Q: One arginine, in a loop of the target, is touched by the nanobody's framework, CDR2 and CDR3 alike. The target is a TetR family regulatory protein from Actinomycetes.

Target sequence: MNEHAEGSSTRRKLLDAARSEFAENGIAGGRVNRIAERAGVNKERIYGYFGSKEKLFDAVIMEALTELGQAHPLTQETDLDEYIGAVFDFHRARPDLLRLLMWESLHYRKEDLPSDEARSQVYLDKVQSLAQLIGREADARTAISLFSLIGIAAWPSTVPQLLTMVTGGTEPAVDEATLRASIIELGKRAIGA

Starting nanobody: QVQLQESGGGLVQAGGSLRLSCAASGSVSSNDSMGWYRQAPGKQREFVAISSGALTAYAGSVKGRFTISRDNAKNTVYLQMNSLEPEDTAVYYCNVAKGYINYWGQGTQVTVSA

Here is the predicted structure of the unmutated complex.
């Protein structure tokens, strides 16, 4: 029997259970007992693998961000229309990442946000790729452009109630294809592409 | 409350094709997300494809080669995998997301030999 393989399986079960619990209930509302029950393990395993509920949440967030980043890489050969559309599609189909990010933002004051060099490094690479793609320097302006582009693509899934209010009186009614196309166009215009 | 049963894995030579199936039991609506993830030895589990309502999304590494499809009457999602490469070797996991709650299958092994 491979004890490392079993430990990896238990850690995996805890992360999956925690992702669901935290996306639904947030960090403060998330309960270690429910996570352990859903994972089918003893709650002391959570503290053994992760150290605390907050560190478990941080691991869940990092995994979710890595998932998005690996699924839709941004390189100097990327078609921006395809990238913006892919990010939009992903968030429309899988809202749990945005939910987790919102819970993180609500839970921590800005000055208390966890330091995360690995998370930052992933975005540094994307900023460099975007800079090359649009013919600019990889500087603060390009980083803000990437942040804004991701925000535009995610916004309809972040606050669908606002989308409904803003578009509710239009003729014809806005369908998903029109929304998607408009989001892509706005994203490209926002970064001057 | 949702149980998932994957099938269709196996051994195939590079360039070949496989079709994975995942049947869900329990309450799954057409607007719930059904999809596929995979985990290669020594790597983190990664997203492959999802279907939610009329939307599909694919990881960049599989776009154009893999096709997700769904039979809502059977609560079954499929992954057609064409032009397989050794780098596609992994355990493939079915996933259902109902809102923020995720359910996972046990996985099916896909092995692509050179």
């Amino acid at each position: 029997m491979n004890e490392h393989a079993e430990g990896s399986s238990t850690r995996r079960k805890l992360l999956d259970a925690a992702r669901s619990e935290f996306a639904e209930n947030g960090i403060a509302g998330g309960r270690v007992n429910r996570i352990a029950e859903r994972a089918g393990v003893n709650k002391e395993r959570i503290y053994g693998y992760f150290g605390s509920k907050e560190k478990l949440f941080d691991a869940v967030i990092m995994e979710a961000l890595t998932e998005l980043g690996q699924a839709h890489p941004l390189t100097q050969e990327t078609d921006l229309d395809e990238y913006i559309g892919a990010v939009f599609d992903f968030h429309r189909a899988r809202p749990d990442l945005l939910r987790l990010l919102m819970w993180e933002s609500l839970h921590y004051r800005k000055e208390d946000l966890p330091s995360d060099e690995a998370r930052s490094q992933v975005y540094l690479d994307k900023v460099q790729s975007l800079a090359q793609l649009i013919g600019r320097e990889a500087d603060a302006r390009t980083a803000i452009s990437l942040f804004s582009l991701i925000g535009i693509a995610a916004w309809p899934s972040t606050v669908p109630q606002l989308l409904t209010m803003v578009t509710g009186g239009t003729e014809p009614a806005v369908d998903e294809a029109t929304l998607r196309a408009s989001i892509i166009e706005l994203g490209k215009r926002a970064i001057g592409a | 409350q949702v149980q998932l049963q994957e099938s269709g894995g196996g051994l195939v030579q590079a360039g070949g094709s496989l079709r994975l199936s995942c049947a869900a039991s329990g309450s799954v609506s057409s607007n719930d997300s059904m999809g596929w993830y995979r985990q290669a030895p020594g790597k983190q589990r990664e997203f492959v494809a999802i279907s939610s309502g009329a939307l599909t999304a694919y990881a960049g590494s599989v776009k154009g080669r893999f096709t997700i499809s769904r039979d809502n009457a059977k609560n079954t999602v499929y992954l057609q995998m064409n032009s397989l490469e050794p780098e596609d070797t992994a355990v493939y996991y079915c996933n259902v997301a109902k809102g923020y709650i995720n359910y996972w299958g046990q996985g099916t092994q896909v092995t692509v030999s050179a």

How do they meet?

A: Every structure and outcome here is computed, with effects judged by comparing predicted interfaces, and none is measured. Numbering is sequential along each chain, not by an antibody scheme. That arginine is the target's Arg94, which hydrogen-bonds to the binder's Tyr37 and Asn102. CDR2 lies along target Arg92 to Arg94, and CDR3 reaches the helix carrying target Ser20 and Glu24.

Q: The first mutant is Ala57Ser, in the binder's CDR2. The alanine only grazes target Asp89 and Phe90. What happens?

A: It is predicted to bind more tightly and becomes the running best. The serine also just brushes those residues, along with target His72, but binder Leu55 now rests against target Asp89 and Ala93. The benefit may be indirect, from a better-seated loop.

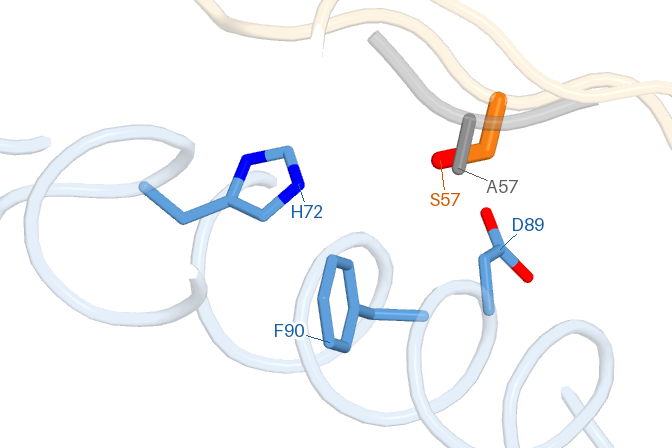
Ala57Ser near target His72, Asp89 and Phe90, with the old side chain gray, the new one orange and target residues blue. These views use one predicted model apiece and draw its polar contacts as dashes; the discussion ignores those that don't recur across predictions.

Q: What about Ile101Val, in CDR3? The isoleucine lies against target Ser20 and Glu24.

A: Predicted affinity is essentially unchanged, so isoleucine stays. The shorter valine keeps Glu24 and lets go of Ser20, suggesting that this contact is worth little.

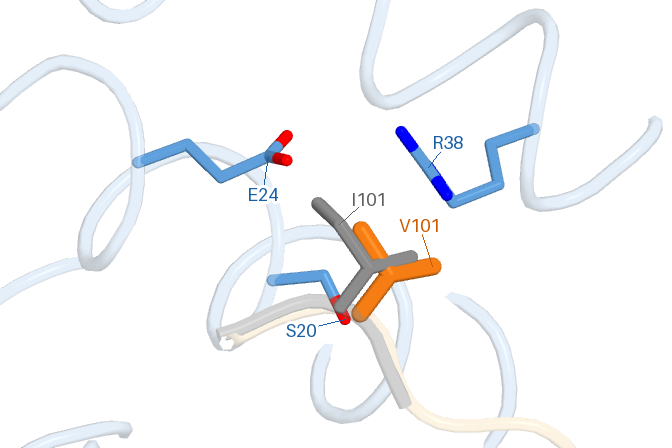
Ile101Val with target Ser20, Glu24 and Arg38.

Q: And Tyr58Phe, where the CDR2 tyrosine skims target His72?

A: There is no real predicted change, and the mutation is left behind. Phenylalanine skims His72 too, so the hydroxyl seems dispensable. Binder Gln44 loses contact with target Thr66, at no evident cost.

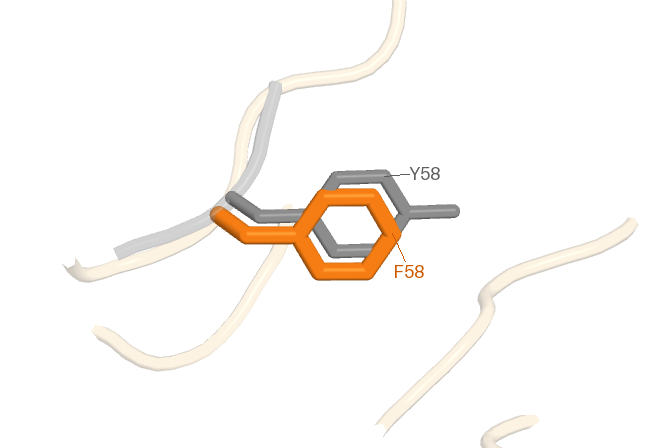
Tyr58Phe, with no target residue near enough to be drawn.

Q: Tyr100Arg replaces a CDR3 ring nestled among target Ala23, Glu24, Pro95, Asp96 and Arg99. How does it fare?

A: It brings a large predicted loss, and tyrosine stays. The arginine no longer touches Pro95 or Asp96, and it puts a positive charge beside the target's Arg99. Lost ring packing and repulsion probably both contribute, despite the acidic residues nearby.

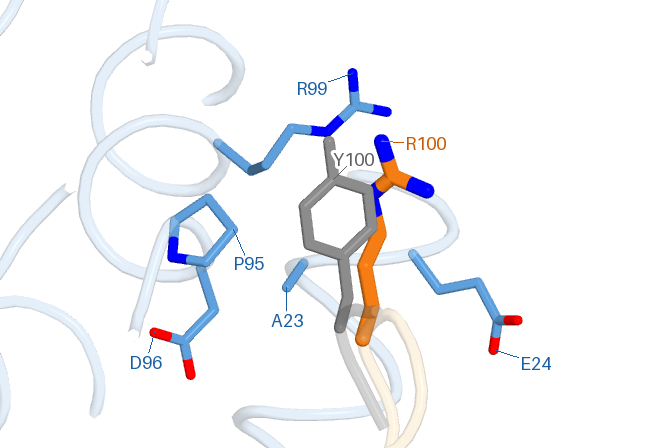
Tyr100Arg among target Ala23, Glu24, Pro95, Asp96 and Arg99.

Q: What does Ser52Arg do? This CDR2 serine sits against target Ala93.

A: Predicted affinity increases, and Arg52 joins Ser57 in the running best. The arginine keeps the Ala93 contact and hydrogen-bonds to the backbone of target Arg92. Its length likely lets it reach a carbonyl that serine cannot.

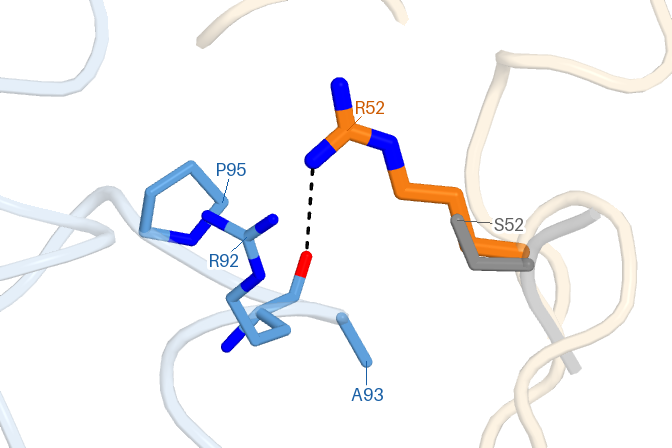
Ser52Arg beside target Arg92, Ala93 and Pro95.

Q: Thr56Asn and Ser57Arg come together. In the running best, the threonine grazes target Asp89 and the serine sits against it. What follows?

A: The mutant is predicted to bind far more weakly and is dropped. No reliable bound arrangement emerges, so there are no new contacts to read. Arginine may be too bulky for position 57, but the two mutations cannot be separated.

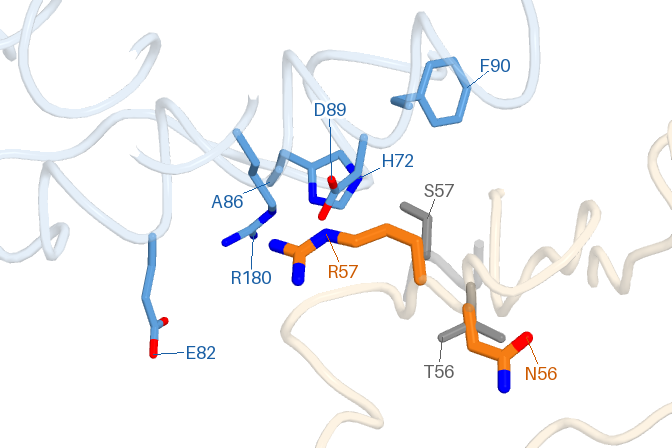
Thr56Asn and Ser57Arg with target His72, Glu82, Ala86, Asp89, Phe90 and Arg180.

Q: How about Leu55Ile with Ile101His? The leucine covers target Asp89, Arg92 and Ala93, while the isoleucine now touches target Ser20.

A: Predicted binding holds level, and neither is kept. Ile55 trades Ala93 for target Glu176, His101 hydrogen-bonds to target Glu24, and the backbone of binder Tyr58 bonds to target His72. Either the changes offset one another or each matters little.

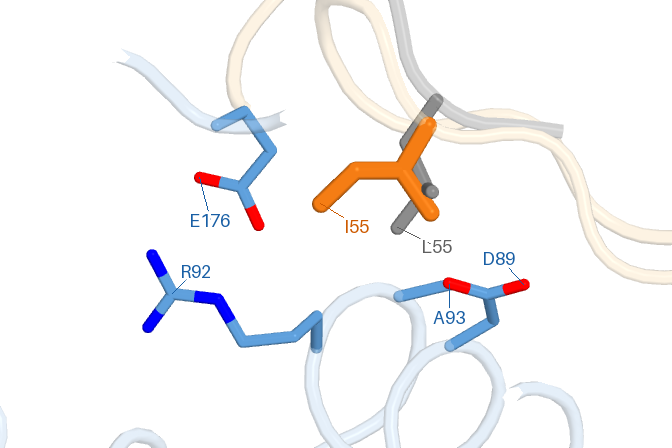
Leu55Ile near target Asp89, Arg92, Ala93 and Glu176.

Q: Asn102His alters a CDR3 residue that hydrogen-bonds to target Arg94 and, through its backbone, to target Ser20. What is the result?

A: A predicted loss, so asparagine remains. Histidine keeps the Ser20 bond and makes one to target Asp96, but it merely leans on Arg94. Binder Ser33 also loses its bond to the backbone of target Ala93. The larger ring may fit this polar spot less well.

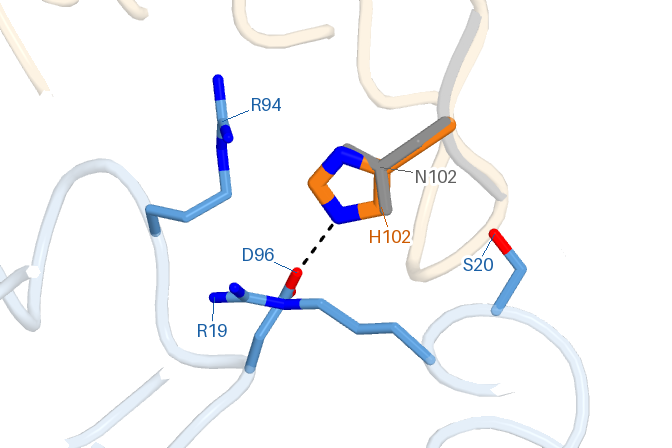
Asn102His with target Arg19, Ser20, Arg94 and Asp96.

Q: And Ile101Phe, at the isoleucine touching target Ser20?

A: The prediction hardly moves, and the running best stands. The ring keeps Ser20 and extends to target Arg38 without apparent benefit. This position seems tolerant of different shapes.

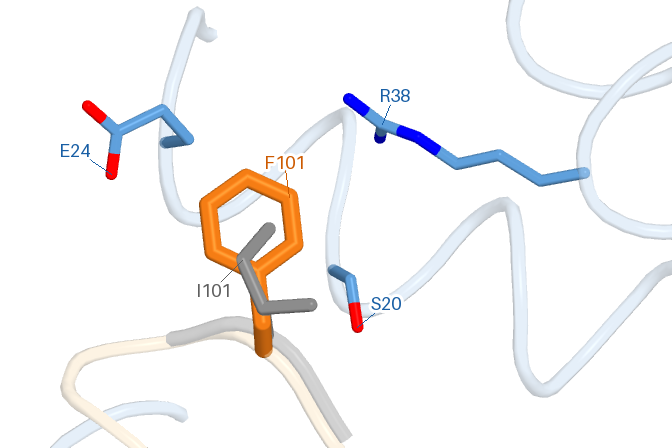
Ile101Phe beside target Ser20, Glu24 and Arg38.

Q: Arg52Leu is paired with Leu55Ala. The arginine bonds to the backbone of target Arg92 and touches Ala93, and the leucine lies across those residues and Asp89. How does that go?

A: Predicted affinity decreases sharply, and both mutations are discarded. Leu52 still touches Ala93 but cannot donate a side-chain hydrogen bond, and Ala55 has no lasting contact. New contacts elsewhere, including a salt bridge from binder Lys63 to target Glu82, do not compensate. CDR2 probably loses much of its grip, though each mutation's share is unknown.

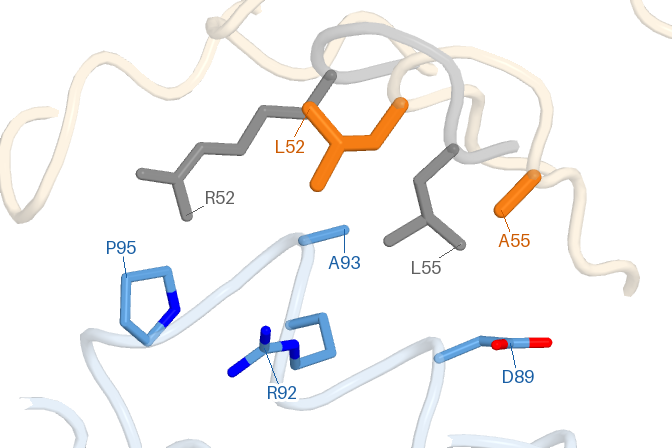
Arg52Leu and Leu55Ala with target Asp89, Arg92, Ala93 and Pro95.

Q: What of Asn95Gln? This binder asparagine hydrogen-bonds to target Arg94.

A: Binding is predicted to be about the same, and asparagine is retained. Glutamine only brushes Arg94, and binder Ser33 loses its bond to target Ala93. Neither bond looks essential, perhaps because Arg94 has other partners.

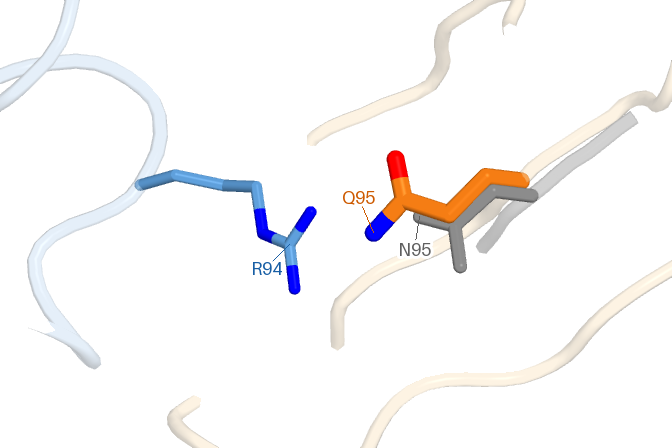
Asn95Gln next to target Arg94.

Q: Arg52Lys changes the residue that bonds to the backbone of target Arg92 and rests on Ala93. What does that do?

A: It makes no appreciable predicted difference, so Arg52 carries on. Lysine reproduces both interactions, which suggests that a long, positive hydrogen-bond donor is enough here.

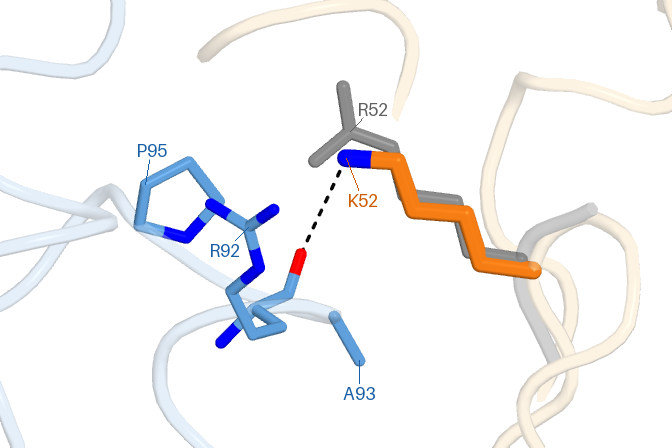
Arg52Lys beside target Arg92, Ala93 and Pro95.

Q: Now take Leu55Ile with Asn102Asp. The leucine contacts target Asp89, Arg92 and Ala93, and the asparagine bonds to target Ser20 and Arg94.

A: The pair is neutral in the prediction and is not adopted. Ile55 exchanges Asp89 for target Glu176. Asp102 keeps the Ser20 bond and forms a salt bridge with Arg94, but it sits near the target's negative Asp96. Attraction and repulsion may cancel.

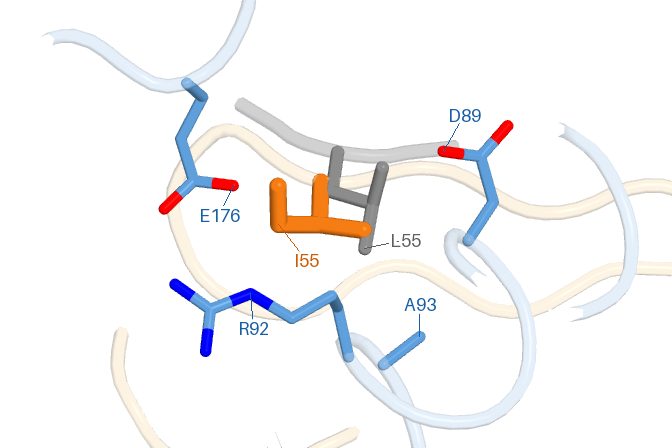
Leu55Ile with target Asp89, Arg92, Ala93 and Glu176.

Q: And Ser57Val with Asn102Glu? The serine rests on target Asp89, and the asparagine has those same bonds to Ser20 and Arg94.

A: This mutant is predicted to bind more weakly and is set aside. Val57 presses on target Asp89 and Phe90, while Glu102 meets the same opposing charges as aspartate did. Binder Ile50 slips off target Ala93, and Ile101 off Ser20. Extra bulk at either mutated position could be shifting the fit.

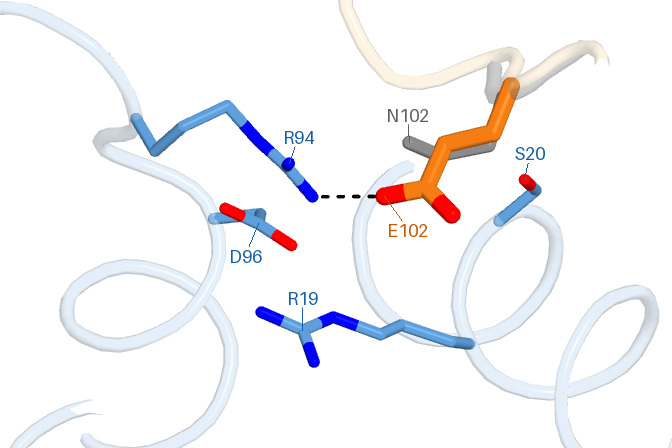
Asn102Glu near target Arg19, Ser20, Arg94 and Asp96.

Q: What happens with Ala97Gln plus Ile101Phe? In the running best, this CDR3 alanine has no lasting contact, and the isoleucine touches target Ser20.

A: They give a predicted gain and enter the running best. Gln97 lies against target Arg94 and Asp96, hydrogen-bonding to both the side chain and the backbone of Asp96. Phe101 again reaches target Arg38, and binder Tyr37 now also leans on Arg94. Since Ile101Phe alone was neutral, the glutamine is the likely source, filling a polar gap with an uncharged amide.

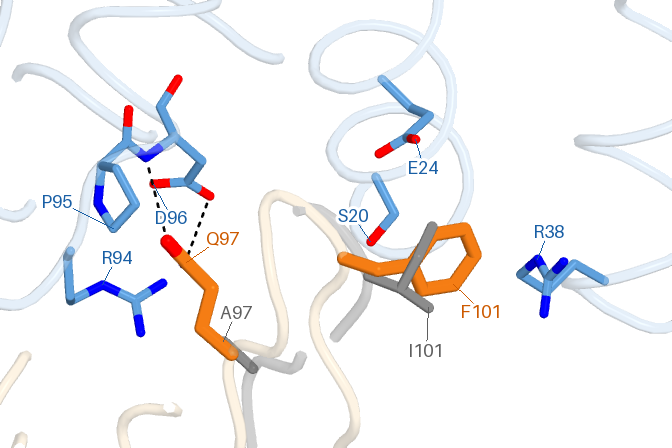
Ala97Gln and Ile101Phe with target Ser20, Glu24, Arg38, Arg94, Pro95 and Asp96.

Q: Which design is best overall?

A: The one carrying Ser52Arg, Ala57Ser, Ala97Gln and Ile101Phe. It is predicted to bind far more tightly than the starting nanobody, and its interface is modelled with confidence.

Final sequence: QVQLQESGGGLVQAGGSLRLSCAASGSVSSNDSMGWYRQAPGKQREFVAISRGALTSYAGSVKGRFTISRDNAKNTVYLQMNSLEPEDTAVYYCNVQKGYFNYWGQGTQVTVSA

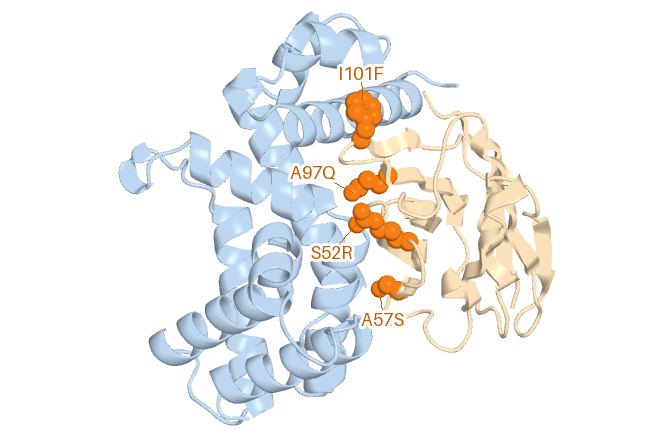
The final complex, with the target pale blue, the binder pale orange and side chains that differ from the start as orange spheres.

Q: What does this target want from a binder?

A: The predictions favor uncharged polar side chains around the target's Arg94 and Asp96, namely glutamine at binder position 97 and asparagine at 102. They favor tyrosine at 100, against target Pro95 and Arg99. In CDR2 they favor arginine or lysine at 52 to reach the backbone of target Arg92, leucine or isoleucine at 55, and a small serine at 57. Positions 58, 95 and 101 tolerate the substitutions tried. The binder's framework residues Tyr37, Arg45, Phe47 and Trp104 also line the interface, though their importance is untested.

The predictions disfavor arginine at 100 and histidine at 102. On the evidence of paired mutations only, they also argue against bulkier side chains at 57, glutamate at 102, and removing the donor at 52 while shrinking 55.